Substitutions in a nanobody designed against a DUF7736 domain-containing protein

Target sequence: MTREEAVKLAESKWYETQTAEEIVAFQLYEERLCMPFPLFHKAVEEALGRPVYTHEFAGVENLRQEFEAMRKGN

Starting nanobody, numbered sequentially along the chain: EVQLAESGGGLVEPGGSLRLSCAASGRTFSEAYMGWGRQAPGKQRELVATIDPDGATYYVDSVKGRFTISRDNAKNTVYLQMNSLKPEDTAVYYCNALRIDGDVRFENSWGQGTQVTVSS

In silico complex, binder last:
């Protein structure tokens, strides 16, 4: 999505009615951030069940793989 | 919006050393989390070393004690010193910049890569 679309979506506060898993299932697969990063960070930690360093967000492919594995294990 | 150019790759014998460099262009290099990832044939890219804006470093276990990441903010350059190289270190090495500004800004950039081959 465009930068303007991402900002509009963030302003809607769509994430306030979503679970951590629902947030991650959307935001981890979007190239543009559509929510405050601290809230996305917290959602990833909750979904993966572990602390996540900020630098780990450079390796989004690895976070996606871990998230998919956790979903199958549930 | 950050452009990254890696250099310093090559062919080296086991036990040898290489120093990779990454020139970054763009604004606010000093505020970025810089790093190096690598991708071996048939494998996913893995992040192997990072250095935070304040200089804190992280390494994966397989390279701890052998690789050293450093940054020179005056030159907008990040380095990876690789010592005691092993055949399993053979990969394309990619420079990374992760920049998080404000509440909704998230920029993650990877370079084009430089080949490192460790073989006798």
């Amino acid at each position: 999505m465009t930068r303007e679309e991402a900002v509009k979506l963030a302003e809607s506060k769509w994430y306030e009615t979503q679970t951590a898993e629902e947030i991650v299932a959307f935001q981890l697969y979007e190239e543009r951030l559509c929510m405050p990063f601290p809230l996305f960070h917290k959602a990833v930690e909750e979904a993966l069940g572990r602390p996540v360093y900020t630098h780990e967000f450079a390796g989004v492919e690895n976070l996606r793989q871990e998230f998919e594995a956790m979903r199958k294990g549930n | 919006e950050v452009q990254l150019a890696e250099s310093g790759g090559g062919l080296v014998e086991p036990g040898g050393s290489l120093r990779l460099s990454c020139a970054a262009s763009g604004r606010t290099f000093s505020e970025a989390y810089m790093g190096w990832g690598r991708q071996a044939p048939g494998k996913q890219r893995e992040l192997v070393a990072t250095i935070d804006p304040d200089g804190a470093t992280y390494y994966v276990d397989s390279v701890k004690g052998r690789f050293t990441i450093s940054r020179d903010n005056a030159k907008n350059t990040v380095y990876l010193q690789m010592n005691s190289l092993k055949p399993e270190d053979t990969a394309v090495y990619y420079c990374n910049a992760l920049r998080i500004d404000g509440d909704v800004r998230f920029e993650n950039s990877w370079g084009q890569g430089t080949q490192v081959t460790v073989s006798s």

All structures here are models, and whether a change strengthens, weakens or maintains binding was decided by computation, not measurement.

The first variant combines T50S, T57E and V104F. In CDR2, Thr50 rests against target His55 and Thr57 has no lasting contact, while Val104 in CDR3 only grazes target Ala10, Leu33, Met35 and Pro36. The variant outperforms the starting design in silico and becomes the parent. Ser50 keeps its contact and Glu57 stays free, but Phe104 now packs against target Ala10, Met35 and Pro36. The ring plausibly fills a hydrophobic patch that valine hardly reached, though its contribution is not isolated.

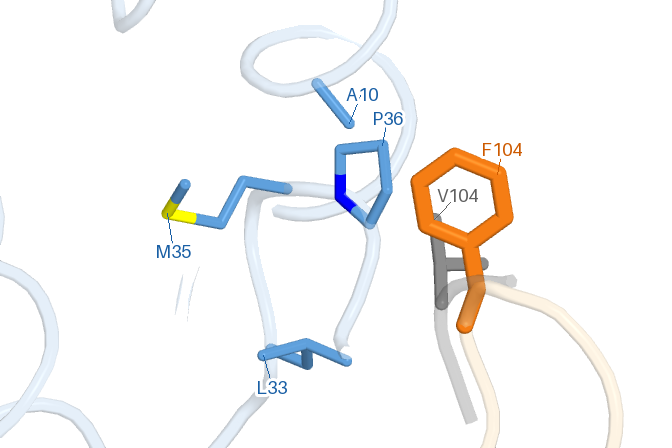
V104F beside target Ala10, Leu33, Met35 and Pro36, with the old side chain gray, the new one orange and the target's residues blue. These views use one predicted model apiece and draw its polar contacts as dashes; the text goes by what most predictions agree on, which may be fewer bonds.

Y33R and F106H replace two aromatics: Tyr33 in CDR1, which lies on target Thr54 and His55, and Phe106 in CDR3, which contacts target Leu33, Phe37 and Phe57. The pair is predicted to be severely damaging, and no reliable pose emerges. Trading largely nonpolar rings for charged or polar groups probably costs packing.

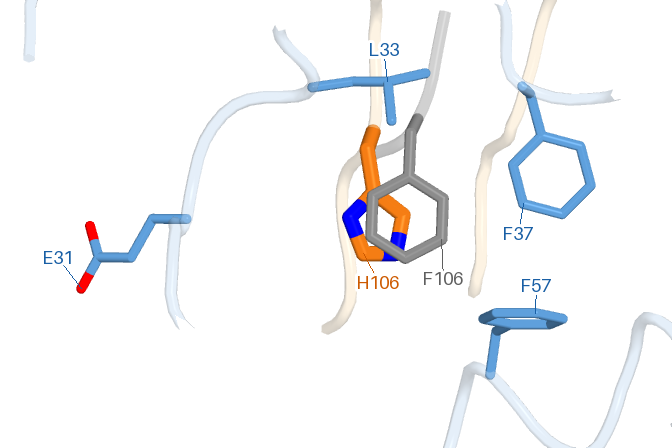
F106H with target Glu31, Leu33, Phe37 and Phe57.

L98I, D103G, F106R and N108Y all fall in CDR3. Besides Phe106, they affect Leu98, which packs on target His55, Phe57 and Ala58; Asp103, which touches target Pro36 and pairs backbones with Phe37; and Asn108, which hydrogen-bonds to the backbone of target Ala58. This variant underperforms drastically in silico and cannot be placed with confidence. Arginine against a hydrophobic surface is one suspect among several.

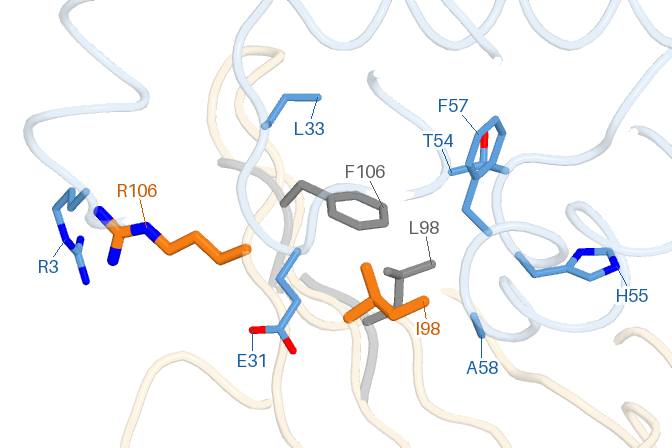
L98I and F106R laid onto the parent's pose, near target Leu33, Thr54, His55, Phe57 and Ala58.

Next come S50D, N96S and I100V. Ser50 touches target His55, Asn96 brushes target Ala58, and Ile100 packs on target Phe37. The complex is predicted to be strongly destabilized. The nanobody shifts: Asp50 and Ser96 both hydrogen-bond to target His55, Val100 moves to target Leu33, and framework Arg45 loses its salt bridge to target Glu61. The new hydrogen bonds apparently do not repay the disturbed packing.

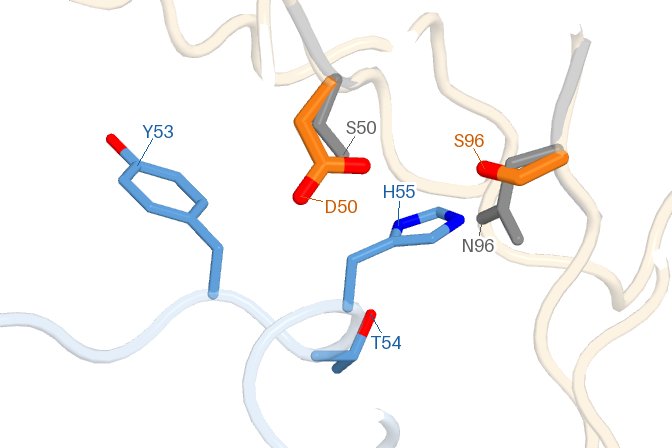
S50D and N96S, with the old binder laid onto the new pose, near target Tyr53, Thr54 and His55.

L98Q and F106L alter the two CDR3 side chains that share target Phe57. Together they are predicted to be highly damaging, leaving no credible pose. Glutamine brings a polar amide to a mostly nonpolar site and leucine has less reach than phenylalanine, so either could be responsible.

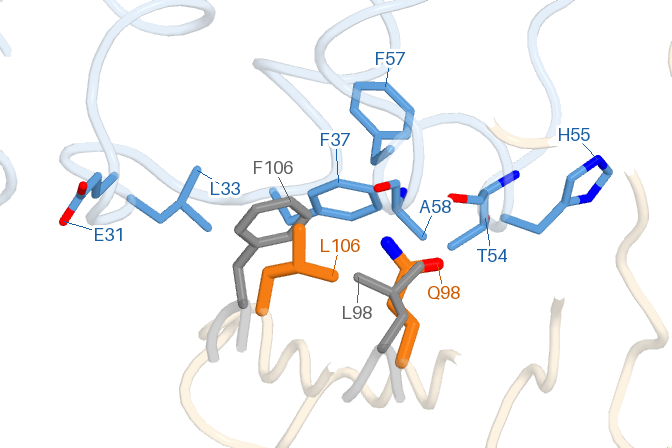
L98Q and F106L among target Leu33, Phe37, Thr54, His55, Phe57 and Ala58.

A32Y changes a CDR1 residue with no persistent target contact, and D103E lengthens the aspartate beside target Pro36 and Phe37. The combination is predicted to be advantageous and is carried forward. Tyr32 stays clear of the target and Glu103 does what aspartate did, so the contacts do not explain the gain.

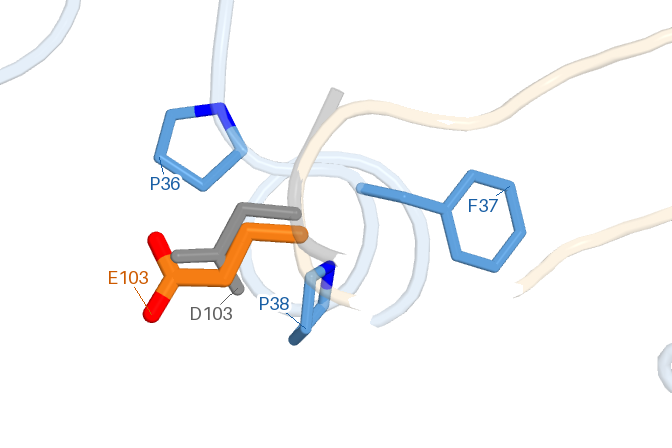
D103E next to target Pro36, Phe37 and Pro38.

S50T restores threonine against target His55, and E103V changes the residue that pairs with the backbone of target Phe37. The variant underperforms the parent in silico, although its contacts are the same. Both new side chains are β-branched and might fit less comfortably, but that is conjecture.

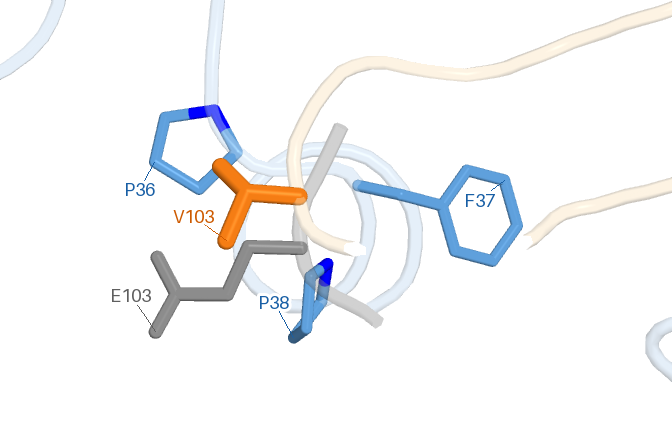
E103V next to target Pro36, Phe37 and Pro38.

S50T is then combined with L98T and N108L, at positions that together cover target His55, Phe57 and Ala58. These substitutions are predicted to destabilize the complex severely, and no dependable pose is found. Thr98 offers less hydrophobic surface, and Leu108 lacks the amide that presumably bonded to the backbone of target Ala58.

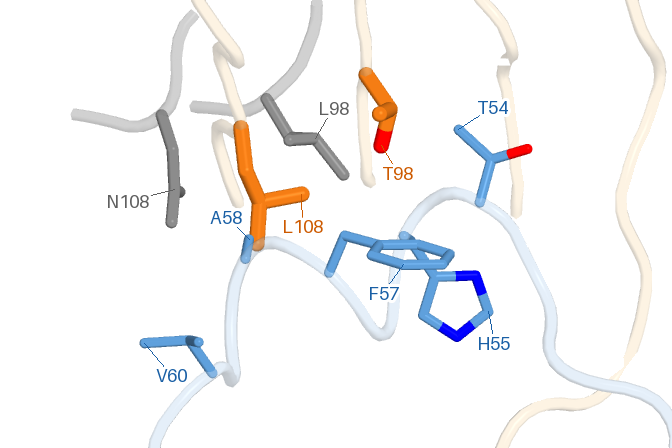
L98T and N108L around target Thr54, His55, Phe57, Ala58 and Val60.

R105D reverses a CDR3 charge that has no stable partner on the target, while F106M replaces the ring lying on target Leu33, Phe37 and Phe57. The pair is predicted to be tolerated, with no real gain, so the parent stays. Asp105 skims target Leu33, and Met106 retains only target Phe37. A flexible, nonpolar chain seems an adequate stand-in for the ring.

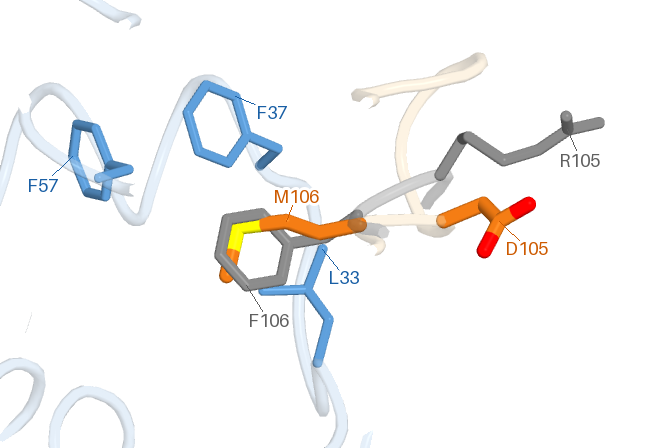
F106M and R105D near target Leu33, Phe37 and Phe57.

Y58L removes a CDR2 ring from target His55, and F104Y adds a hydroxyl to the ring on target Met35 and Pro36. The prediction is that this destabilizes the complex. Leu58 touches target Tyr53 and His55, and Tyr104 touches target Ala10, Met35 and Pro36, but the binder's Leu98 loses target Phe57. That loss, or a hydroxyl in nonpolar surroundings, may outweigh a new hydrogen bond from Ser50 to target His55.

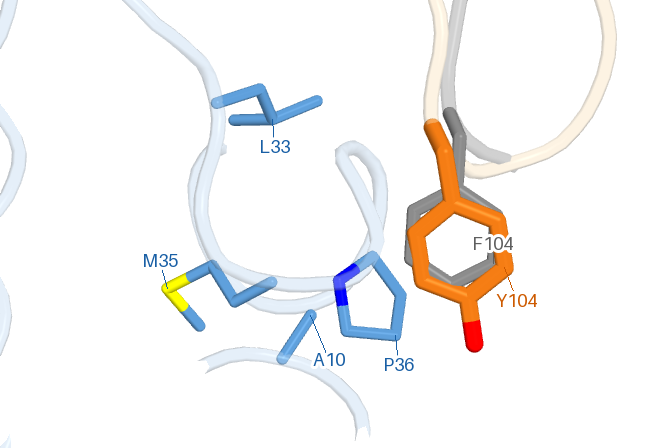
F104Y against target Ala10, Leu33, Met35 and Pro36.

Y33M and S50E change two residues that contact target His55, and F106Y modifies the ring on the target's Leu33, Phe37 and Phe57. In silico, the variant underperforms. Met33 and Glu50 still reach target His55, but Met33 gives up target Thr54, and Tyr106 exchanges packing on target Phe57 for a hydrogen bond to its backbone. Again, a polar contact appears not to compensate for lost packing.

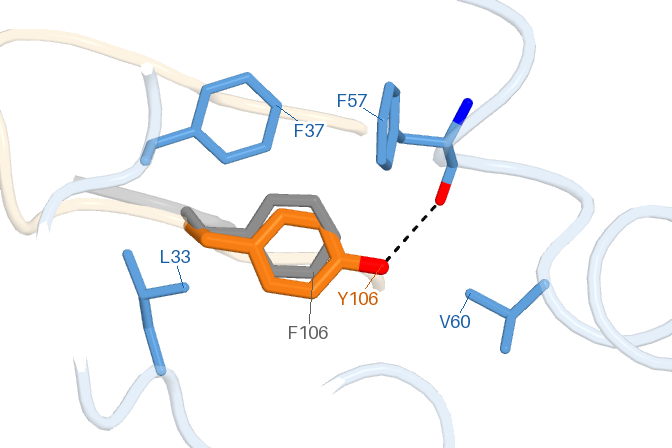
F106Y with target Leu33, Phe37, Phe57 and Val60.

D101S, E103G and F106M involve an aspartate with no regular target contact, the glutamate on target Pro36, and the same Phe106 ring. This variant performs on a par with the parent in silico and is not adopted. Met106 packs on target Leu33 and Phe37, and the binder's Arg105 comes close to the like-charged target Arg3. Gly103 loses target Pro36 but keeps the bond to Phe37, suggesting that the backbone does much of the work here.

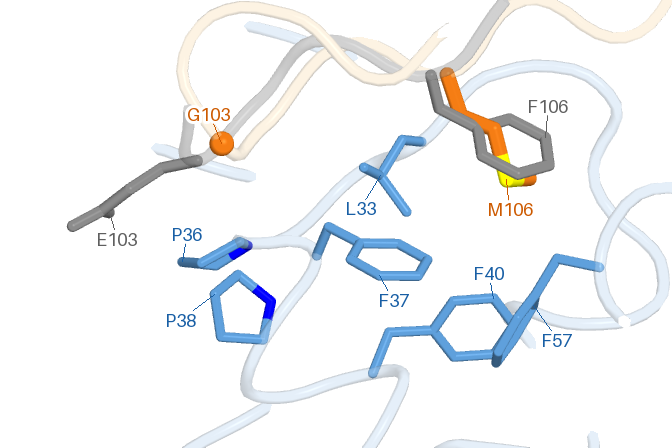
E103G and F106M near target Leu33, Pro36, Phe37, Pro38, Phe40 and Phe57.

L98F, I100L and F106M rearrange the hydrophobic face of CDR3, where Leu98 covers target His55, Phe57 and Ala58, Ile100 covers target Phe37 and Thr54, and Phe106 lies alongside. The set is predicted to stabilize the complex and becomes the parent. Phe98 packs on target Thr54, Phe57 and Ala58, Leu100 keeps isoleucine's contacts, and Met106 holds target Leu33 and Phe37. Since both earlier Met106 variants were neutral, the gain may come from the larger ring at 98, perhaps helped by Leu100.

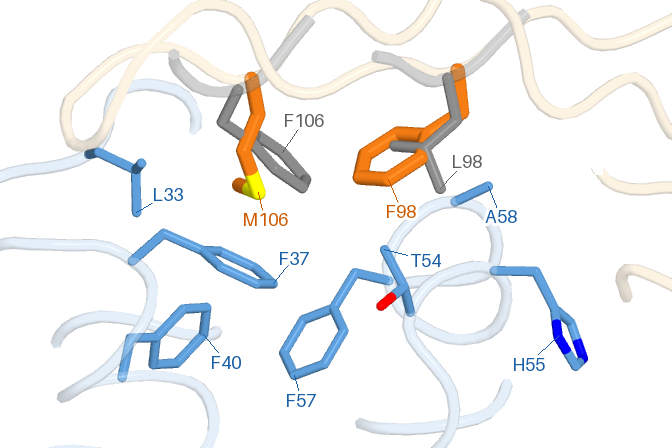
L98F and F106M among target Leu33, Phe37, Phe40, Thr54, His55, Phe57 and Ala58.

F98V, E103V, M106W and N108V change residues that hold the target's Phe57, Phe37 backbone, Leu33 and Ala58, respectively. The variant underperforms by a wide margin in silico, with no trustworthy pose. Val98 may leave a gap, Trp106 may crowd its site, and Val108 cannot make a side-chain hydrogen bond.

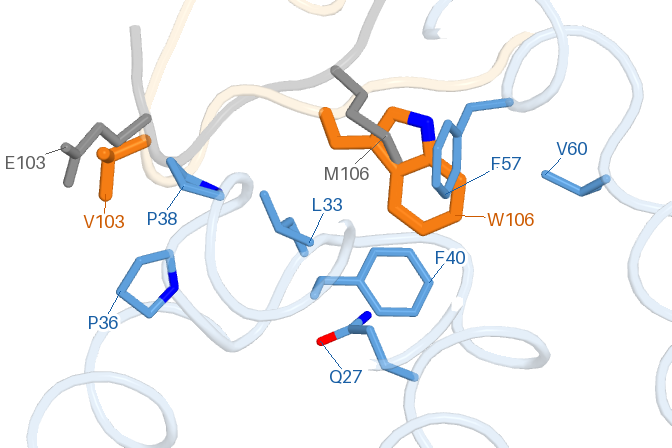
M106W and E103V near target Leu33, Pro36, Pro38, Phe40 and Phe57.

In the variant with T28G, A56I, E103D and R105Y, Thr28 in CDR1 and Ala56 in CDR2 start without sustained contacts, Glu103 bonds to the backbone of target Phe37, and Arg105 grazes target Leu33. The changes are predicted to be advantageous, giving a new parent. Ile56 packs on target His55 and gains a backbone hydrogen bond to it, and the binder's Asp52 closes in on the same histidine. Asp103 adds packing on target Pro36 and Pro38, whereas Gly28 and Tyr105 add no contacts. Better enclosure of the histidine is a reasonable explanation, though not an isolated one.

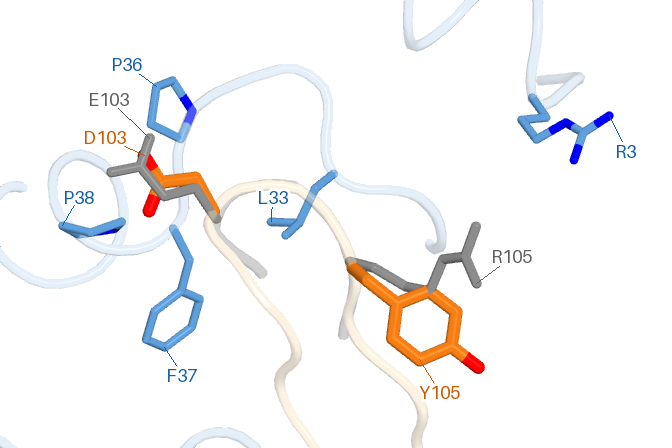
E103D and R105Y beside target Arg3, Leu33, Pro36, Phe37 and Pro38.

Y33Q, I51T, L100I and F104Y act on Tyr33 at target Thr54 and His55, Ile51 at the fringe of that histidine, Leu100 on target Phe37, and Phe104 on target Ala10, Met35 and Pro36. They are predicted to be damaging. Gln33, Ser50 and Asp52 all form hydrogen bonds with target His55, but Ile56 lets go of it, and Asp103 loses target Pro38. Polar contacts again seem a poor trade for a close fit.

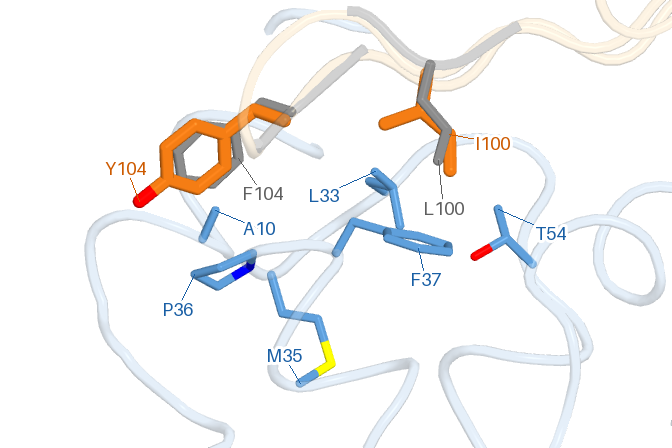
F104Y and L100I near target Ala10, Leu33, Met35, Pro36, Phe37 and Thr54.

The best design is therefore the parent that acquired T28G, A56I, E103D and R105Y. It far outperforms the starting nanobody in silico, with a confidently modelled interface.

Final sequence: EVQLAESGGGLVEPGGSLRLSCAASGRGFSEYYMGWGRQAPGKQRELVASIDPDGIEYYVDSVKGRFTISRDNAKNTVYLQMNSLKPEDTAVYYCNAFRLDGDFYMENSWGQGTQVTVSS

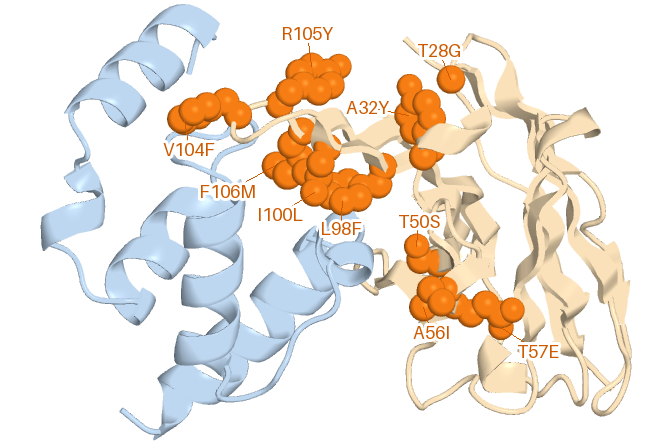
The final complex, with the target pale blue, the binder pale orange and side chains that differ from the start as orange spheres.

The predictions favor a CDR3 that covers the target's hydrophobic surface: Phe98 on target Phe57 and Ala58, Leu100 on target Phe37, Phe104 on target Ala10, Met35 and Pro36, and methionine or phenylalanine at 106 on target Leu33 and Phe37. Hydrogen bonds to the target backbone flank this core, from the main chain of 103 to Phe37 and from Asn108 to Ala58. Target His55 is best surrounded by the binder's Tyr33, a small Ser50, Asp52, Ile56 and Tyr58.

Because substitutions always came in groups, the warnings are inferences. The predictions disfavor polar or β-branched residues at 98, charged, polar or oversized ones at 106, valine at 103, tyrosine at 104, an acid at 50, and replacement of Tyr33 or Asn108. Throughout, they favor preserving nonpolar packing over adding hydrogen bonds at its expense.